User: How does this antibody Fv sit on its target, a copper chaperone from Bacillota?

Target: MVKTILKIEGMMCGMCESHINAAIRKHFDVKKVKSSHKKGQTVIVSYEKIDTRALKKVIDETGYTLKSVEQSEDE

Starting design: VH: QVQLVQSGAEVKKPGASVKVSCKAFGYTFTDNVMHWVRQAPGQGLEWVGWINPYSGYTRYAQKFQGRVTMTRDTSISTAYMELSRLRSDDTAVYYCARGLESRPFAYPSWGQGTMVTVSS VL: DIQMTQSPSSVSASVGDRVTIACQASQYIFDFLNWYQQRPGKAPQLLIYKATNLHSGVPSRFSGSGSGTDFTLTINSLQPEDFATYYCQQFFLLPFTFGGGTKLEIK

Predicted complex (target, then binder):
């Protein structure tokens, strides 16, 4: 299992959270995705690592801004 | 009570630039994203871009990238859109439109529009 | 870019009629779609946010439905003030494209 943490600027509300979640689910094979506008953060759980350039492209296309990506493997 | 007041009509020649202003009243200017949308005579609506007035961060439609600049002056609650290297197909009414904090990409408030005519 | 196709391009109807306007996206956009009304010589006005949510102050005769790629705006019991052009707009991915509009004329 891979845990990916995104820091995202521009997420202001619950609708912004669902928007980001929808974009991620459409473009990547993910087990879980959870966004928090209060933390400016999205947490993704997937079986495989997600390409960070692909993440940036998808987030940028939503109108939000990807600030950083942190990936780690969970056993 | 919310009002967006835009600058007056402009007539420009091809190759010139235009800068349209949008002054905000009745809300905290830096709390909401400002969008710009244009409409050529007899045509539909076209999204140009947006600015976050708090941070100054912008996004533009790709077709305008390199020709459009959106700015703001928070001291006078005013947003600006500048379009350079004008051509005849830039003739349109240009609107500013306010998003809400809870709905940044829906526009409940619009300016009255600014007609920009580009003719030789 | 996500293309938004509206149909019909124009419609003529009588006061009291039910009118439906369709909007189709070239890609799956979930429910990230808004509807606007534009009366002649005026700025657009928000009618419906996120496919189905009626904006504050909009009469209940307006409703929106659909998700994915196919969306509908319905006006029940058409009134004289509903003479306008109606636009859908997707806000799923940049650029936030509009449909071509549907002009509603009242007989």
């Amino acid at each position: 299992m891979v845990k990916t943490i995104l820091k995202i600027e521009g997420m202001m509300c619950g609708m912004c959270e669902s928007h980001i979640n929808a974009a991620i689910r459409k473009h990547f094979d993910v087990k879980k995705v959870k966004s928090s506008h209060k933390k400016g953060q999205t947490v993704i759980v997937s079986y495989e690592k997600i390409d960070t350039r692909a993440l940036k492209k998808v987030i940028d296309e939503t109108g939000y801004t990807l600030k950083s990506v942190e990936q780690s493997e969970d056993e | 009570q919310v009002q967006l007041v835009q600058s007056g009509a402009e007539v420009k020649k091809p190759g010139a630039s235009v800068k349209v202003s949008c002054k905000a009243f009745g809300y905290t200017f830096t709390d909401n994203v400002m969008h710009w949308v244009r409409q050529a005579p007899g045509q539909g609506l076209e999204w140009v871009g947006w600015i976050n007035p708090y941070s100054g961060y912008t996004r533009y439609a790709q077709k305008f990238q390199g020709r459009v600049t959106m700015t703001r002056d928070t001291s006078i609650s005013t947003a600006y859109m500048e379009l350079s290297r004008l051509r005849s197909d830039d003739t349109a009414v240009y609107y500013c439109a306010r998003g809400l904090e809870s709905r940044p990409f829906a526009y409940p408030s619009w300016g009255q529009g600014t007609m920009v005519t580009v003719s030789s | 870019d996500i293309q938004m196709t509206q149909s019909p391009s124009s419609v003529s109807a009588s006061v009291g009629d039910r009118v439906t306007i369709a909007c189709q996206a070239s890609q799956y956009i979930f429910d990230f779609l808004n509807w606007y009304q534009q009366r002649p010589g005026k700025a657009p006005q928000l009618l419906i946010y996120k496919a189905t949510n009626l904006h504050s102050g909009v009469p209940s005769r307006f409703s929106g439905s659909g998700s994915g790629t196919d969306f509908t705006l319905t006006i029940n019991s058409l009134q004289p003030e509903d003479f306008a052009t109606y636009y859908c707009q997707q806000f799923f991915l940049l650029p936030f494209t509009f449909g071509g509009g549907t002009k509603l004329e009242i007989k």

Advisor: Every structure and outcome here is computed, and none comes from a binding measurement. Numbering is sequential along each chain; H: and L: mark the binder's heavy and light chains, and target residues have no prefix.

L:Phe30, L:Phe32 and L:Phe92 cover the helix carrying His19, Ala22 and Lys26, while L:Leu93 and L:Leu94 lie against Glu61 and its neighbours. CDR-H3 meets Met12, Met15 and Cys16. In CDR-H2, H:Arg59 forms a salt bridge with Asp60, and H:Tyr57 hydrogen-bonds to Thr65.

User: What does L:Phe32→Ser/L:Tyr49→Val do?

Advisor: It ranks far below the start. The CDR-L1 ring of L:Phe32 rests on His19 and Ala22, whereas framework residue L:Tyr49 only grazes Met15. The variant has no reliable pose, so lost aromatic packing is just a plausible cause.

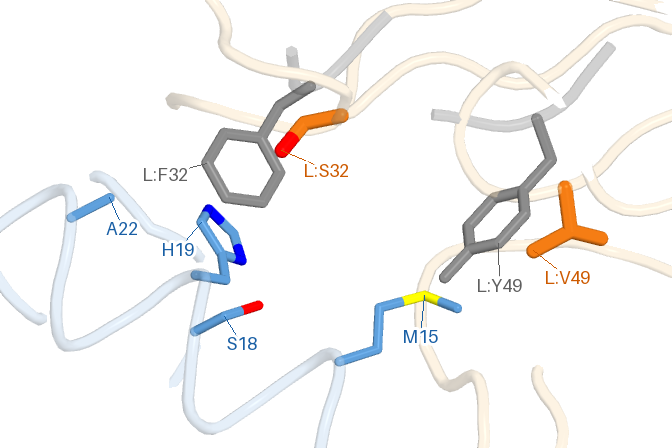
L:Phe32→Ser/L:Tyr49→Val near Met15, His19 and Ala22, with old side chains gray, new ones orange and target residues blue. In every panel, a dashed line is a polar contact in that particular model; the description keeps to bonds found in a majority of the models.

User: And H:Ser102→Leu/L:Phe30→Met?

Advisor: This also ranks much worse, and its placement is uncertain. In the start, H:Ser102 skims Cys13 and Met15, and L:Phe30 covers Ala22 and Lys26. Leucine may crowd CDR-H3, or flexible methionine may replace the ring poorly.

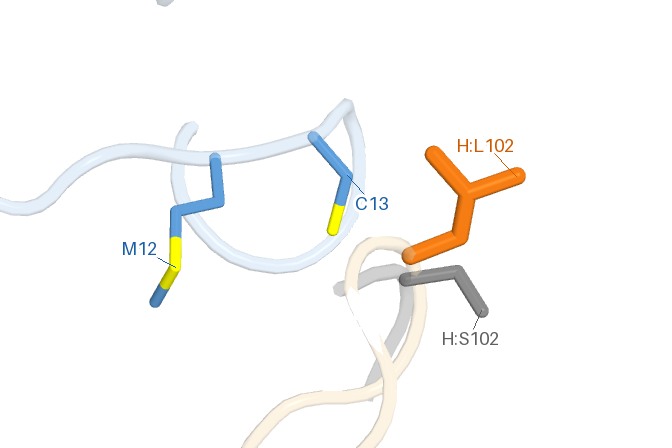
H:Ser102→Leu beside Met12 and Cys13.

User: How about L:Phe30→Leu/L:Leu94→Lys?

Advisor: The design ranks far lower, without a dependable pose. It removes the ring over Ala22 and Lys26 and puts a charge where L:Leu94, in CDR-L3, fits against Glu61 and Gly63. Either change could be responsible.

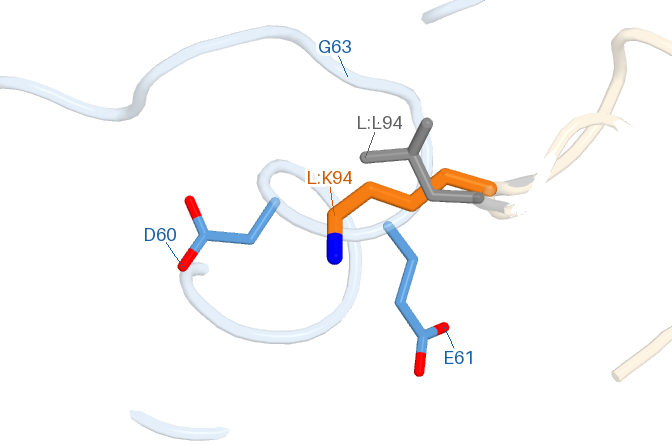
L:Leu94→Lys near Asp60, Glu61 and Gly63.

User: What happens with L:Phe32→Val/L:Leu93→Tyr?

Advisor: It ranks far worse than the start. Valine probably cannot span His19 and Ala22 as the ring does, and tyrosine adds bulk where leucine meets Glu61 and Thr62. The new contacts are too uncertain to read.

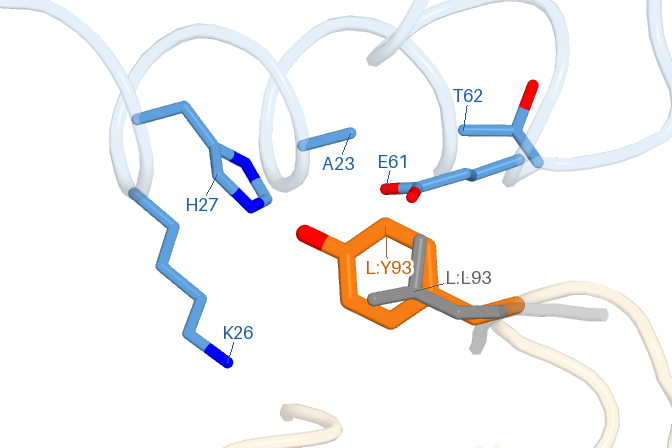
L:Leu93→Tyr laid onto the starting pose, near His27, Glu61 and Thr62.

User: And H:Tyr57→Phe/L:Leu94→Val?

Advisor: Again the design ranks much lower, with no trustworthy placement. Phenylalanine lacks the hydroxyl that tyrosine can offer Thr65, and valine shortens the side chain against Glu61 and Gly63. Their effects cannot be separated.

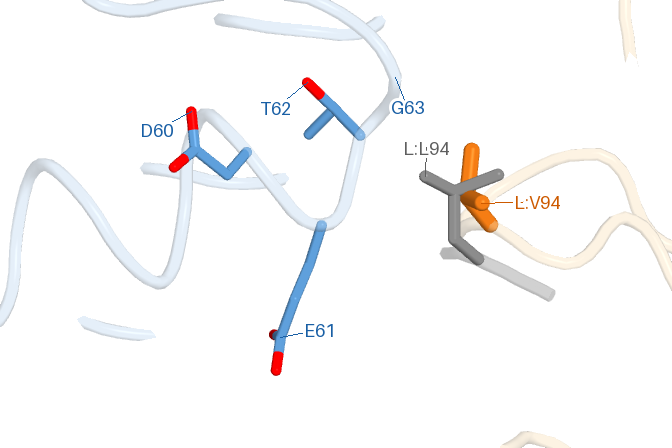
L:Leu94→Val beside Glu61, Thr62 and Gly63.

User: What about H:Pro104→Ala/L:Leu94→Glu?

Advisor: This pair ranks far worse and yields no convincing pose. H:Pro104 sits on Met15 and Cys16, and alanine may loosen its loop. Glutamate could also be repelled by Asp60 and Glu61.

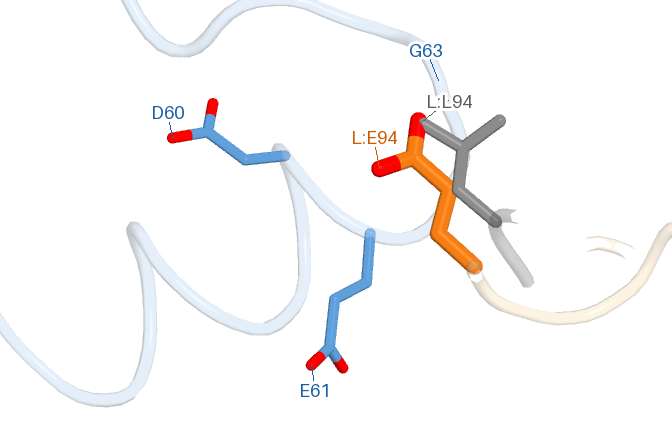
L:Leu94→Glu near Asp60, Glu61 and Gly63.

User: How does L:Phe32→Ser/L:Leu94→Ile fare?

Advisor: It ranks far lower, and no pose can be relied on. Isoleucine keeps the hydrophobic character beside Glu61 and Gly63 but branches differently, while serine gives up the ring over His19 and Ala22. Both may matter.

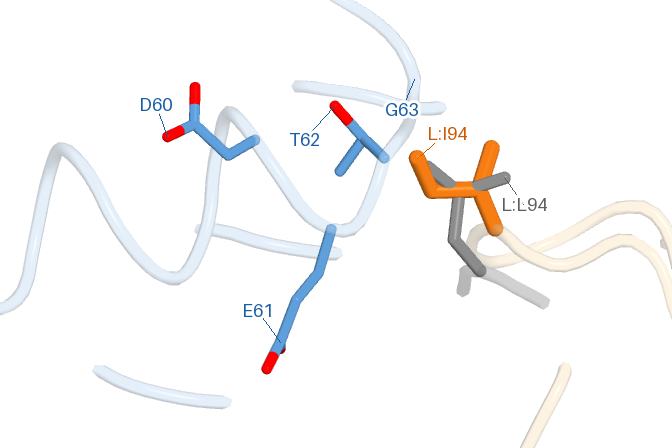
L:Leu94→Ile next to Glu61, Thr62 and Gly63.

User: And H:Arg103→Asn/L:Leu93→Phe?

Advisor: The modelled interface improves greatly, making this the current lead. H:Asn103 settles against Met15, which arginine only brushes. L:Phe93 keeps leucine's contacts with Glu61 and Thr62 and also reaches His27, though H:Tyr57 stops packing against Thr65. The closer fit at either mutated site may explain the gain, and both mutations carry forward.

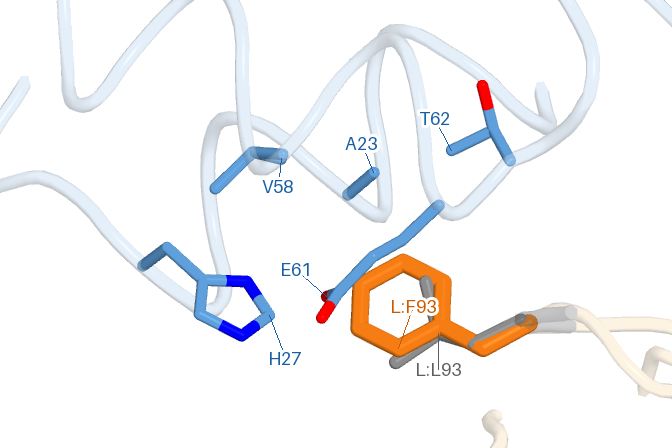
L:Leu93→Phe among His27, Glu61 and Thr62.

User: What does L:Phe92→Leu/L:Leu94→Val do to that lead?

Advisor: The modelled interface deteriorates. L:Leu92 keeps the backbone hydrogen bond to His19 but loses the ring's packing against His19, Ala22, Ala23 and Lys26. L:Val94 retains leucine's contacts, which points to L:Leu92 as the likelier cause. The heavy chain gains contacts with Met12 and Gly63, while CDR-H3 loses packing at Cys16 and Tyr64.

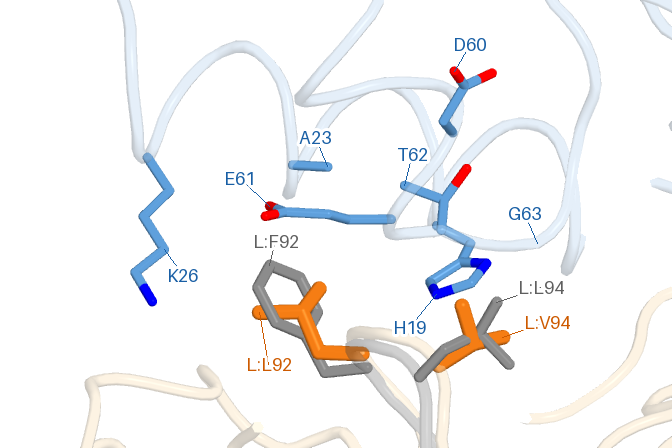
L:Phe92→Leu/L:Leu94→Val with His19, Lys26, Glu61 and Gly63.

User: How about H:Phe105→Trp/L:Phe32→Arg?

Advisor: It ranks far below the current lead and cannot be placed reliably. Both phenylalanines contact Met15 and His19, and H:Phe105 also meets Tyr64. A larger ring or a positive charge may disrupt this shared patch.

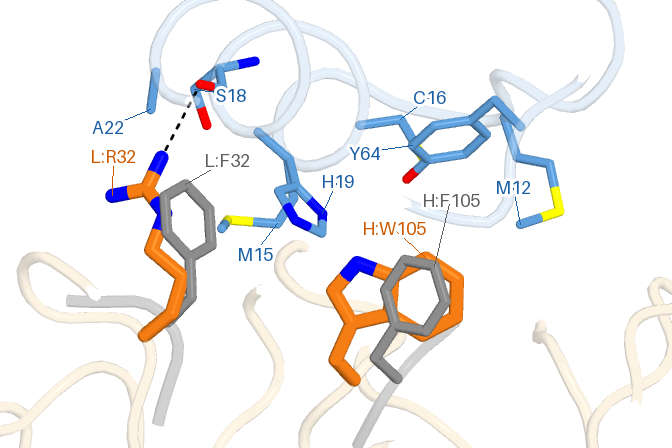
H:Phe105→Trp/L:Phe32→Arg around Met15, His19 and Tyr64.

User: And H:Gly99→Ala/H:Glu101→Ile?

Advisor: This design ranks higher and becomes the current lead. H:Ile101 lies against Met12, which glutamate hardly reaches in the preceding lead, and a nonpolar side chain plausibly suits methionine better. H:Val33, H:Trp50 and H:Asn52 also close around Met12, while some packing at Met15, Cys16 and Tyr64 is lost. Neither H:Gly99 nor H:Ala99 makes steady target contact, so any effect there is probably through loop shape.

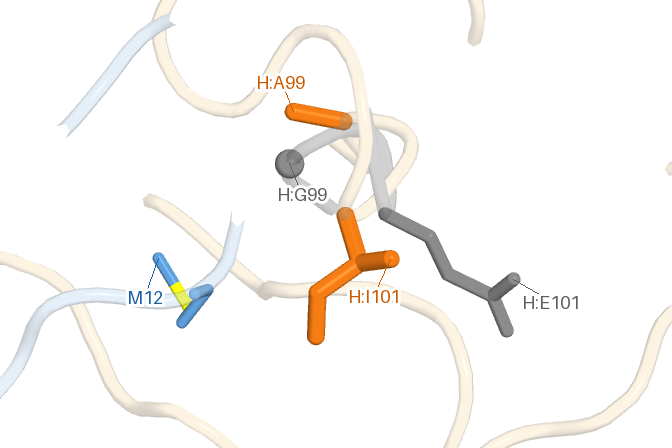
H:Gly99→Ala/H:Glu101→Ile shown with Met12.

User: What comes of H:Ser102→Pro/L:Leu94→Tyr?

Advisor: The modelled interface deteriorates sharply. Proline presses on Cys13, which serine only skims. L:Tyr94 keeps the backbone hydrogen bond and packing with Glu61 but trades Gly63 for Asp60. Despite gains at Met15, His19 and Tyr64, H:Trp50 and H:Asn52 leave Met12, and H:Tyr57 leaves Glu9. The bulky ring or the stiffer loop may shift the fit.

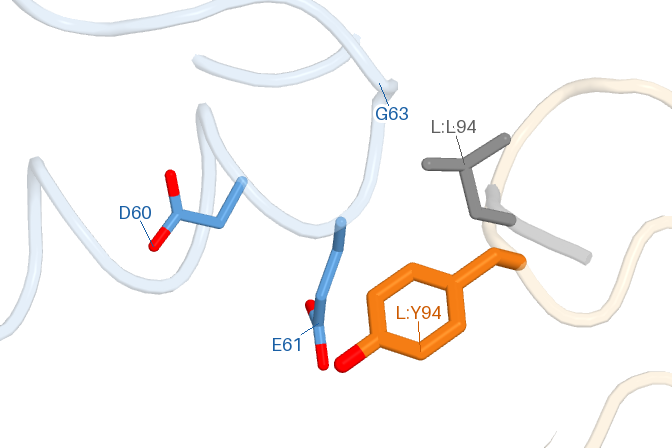
L:Leu94→Tyr beside Asp60, Glu61 and Gly63.

User: And H:Asn103→Gln/L:Phe92→Leu?

Advisor: It ranks worse than the current lead. Glutamine only grazes Met15, where asparagine packs. L:Leu92 holds the backbone bond to His19 but gives up Ala22, Ala23 and Lys26. L:Lys50 picks up Met15 and L:Phe93 picks up Ala23, apparently without making up the difference.

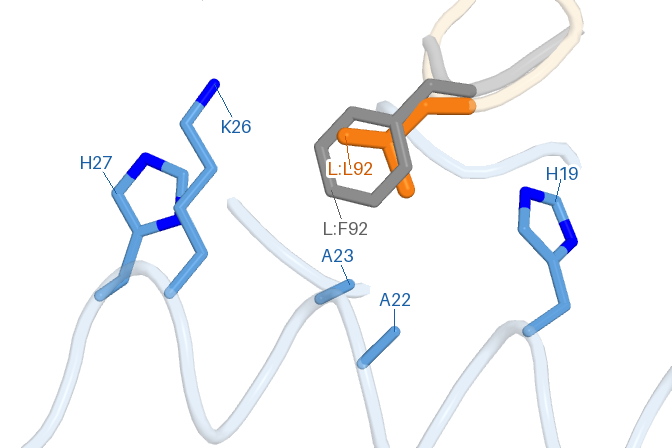
L:Phe92→Leu near His19, Ala22, Ala23 and Lys26.

User: What about H:Thr58→Lys/L:Phe93→Ser?

Advisor: The design ranks better, and both mutations pass into the current lead. L:Ser93 exchanges the ring's packing against His27, Glu61 and Thr62 for a hydrogen bond to the Glu61 backbone, suggesting that bulk is dispensable here. Neither H:Thr58 nor H:Lys58, in CDR-H2, touches the target consistently, so contacts cannot explain any contribution there.

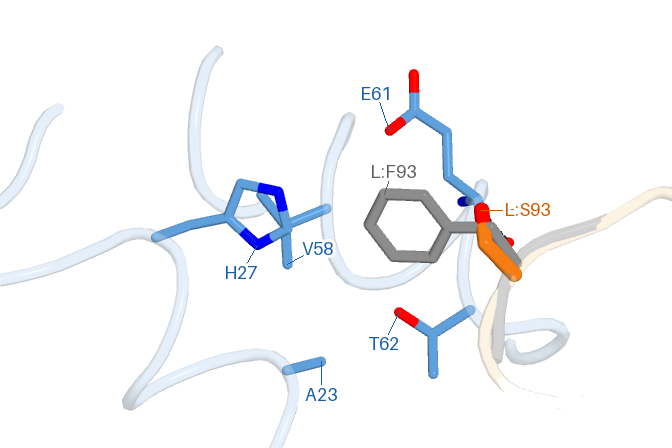
L:Phe93→Ser among His27, Glu61 and Thr62.

User: How does H:Pro104→Gln/L:Phe30→Leu fare?

Advisor: It ranks much lower. Glutamine keeps proline's contacts with Met12 and Cys13, bonds to the Met12 backbone and swaps Met15 for Cys16. L:Leu30 loses Lys26 and scarcely reaches Ala22. The H:Ile101 contact with Met12 and the L:Ser93 hydrogen bond also disappear, and these losses seem to outweigh new packing at Met15 by other residues.

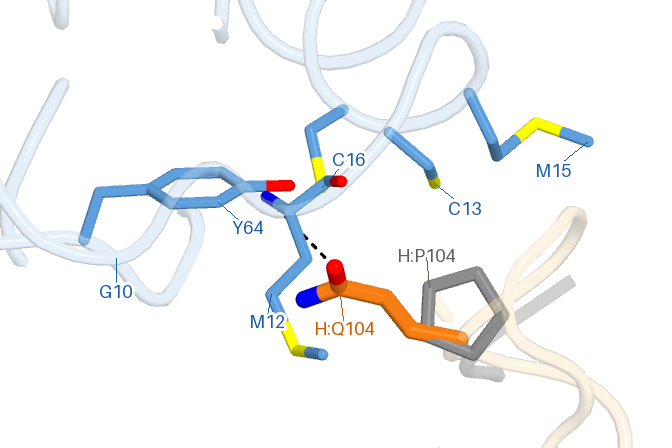
H:Pro104→Gln with Met12, Cys13, Met15 and Cys16.

User: And L:Gln27→Arg/L:Phe32→Gln?

Advisor: Here the modelled interface deteriorates. L:Arg27 loses glutamine's hydrogen bond to Lys26, perhaps because like charges repel, and L:Gln32 only brushes His19 and Ala22, which the ring covers. L:Tyr28 now packs against Lys26 instead of bonding to it, and L:Ser93 loses its bond to Glu61.

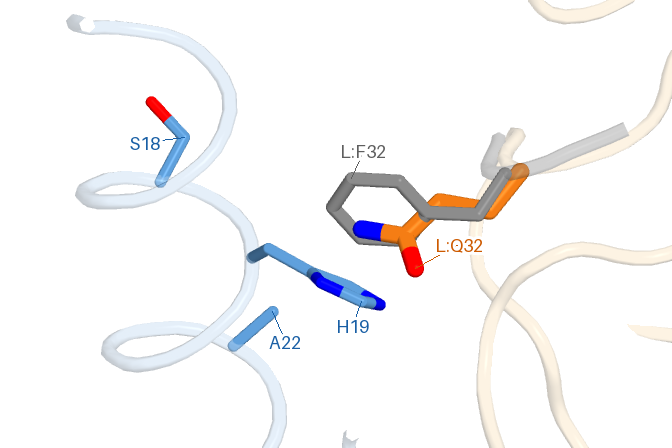
L:Phe32→Gln beside Ser18, His19 and Ala22.

User: What does L:Ser93→Asn/L:Leu94→Asp do?

Advisor: It ranks far worse than the current lead. L:Asn93 touches Glu61 without serine's hydrogen bond. L:Asp94 keeps the backbone bond but loses leucine's packing against Glu61 and Gly63, and its charge probably suits this acidic stretch poorly. H:Ile101 also slips off Met12.

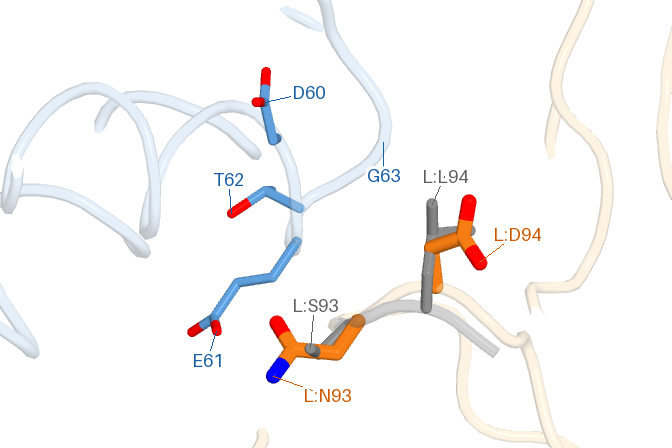
L:Ser93→Asn/L:Leu94→Asp near Asp60, Glu61 and Gly63.

User: Which design ranks highest overall?

Advisor: The one carrying H:Thr58→Lys/H:Gly99→Ala/H:Glu101→Ile/H:Arg103→Asn/L:Leu93→Ser. It ranks far higher than the start, and its interface is predicted with confidence.

Final design: VH: QVQLVQSGAEVKKPGASVKVSCKAFGYTFTDNVMHWVRQAPGQGLEWVGWINPYSGYKRYAQKFQGRVTMTRDTSISTAYMELSRLRSDDTAVYYCARALISNPFAYPSWGQGTMVTVSS VL: DIQMTQSPSSVSASVGDRVTIACQASQYIFDFLNWYQQRPGKAPQLLIYKATNLHSGVPSRFSGSGSGTDFTLTINSLQPEDFATYYCQQFFSLPFTFGGGTKLEIK

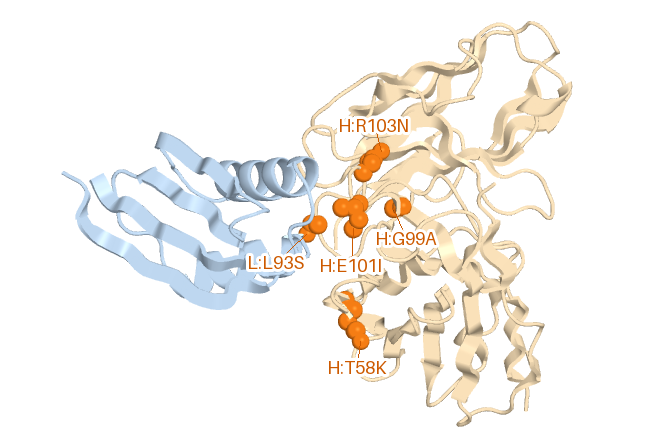
The whole final complex, with the target pale blue, the binder pale orange and side chains that differ from the start as orange spheres.

User: What does this target want from a binder?

Advisor: The mutations come in pairs, so single-position preferences are inferences. The predictions favor aromatic cover for the helix from His19 to Lys26, supplied by L:Phe30, L:Phe32, L:Phe92 and H:Phe105, with neutral L:Gln27 bonding to Lys26. Around Met12 they favor nonpolar packing from H:Ile101 and H:Pro104, joined by H:Val33 and H:Trp50. H:Asn103 belongs to the largest gain, although its packing against Met15 does not persist in the final model.

Along Asp60 to Thr65, the favored arrangement combines the H:Arg59 salt bridge, hydrogen bonds from H:Tyr57 and small, polar L:Ser93, and L:Leu94 fitted against Glu61 and Gly63. The predictions argue against removing the rings over the helix, replacing H:Pro104, or putting a charge or a bulky ring in place of L:Leu94.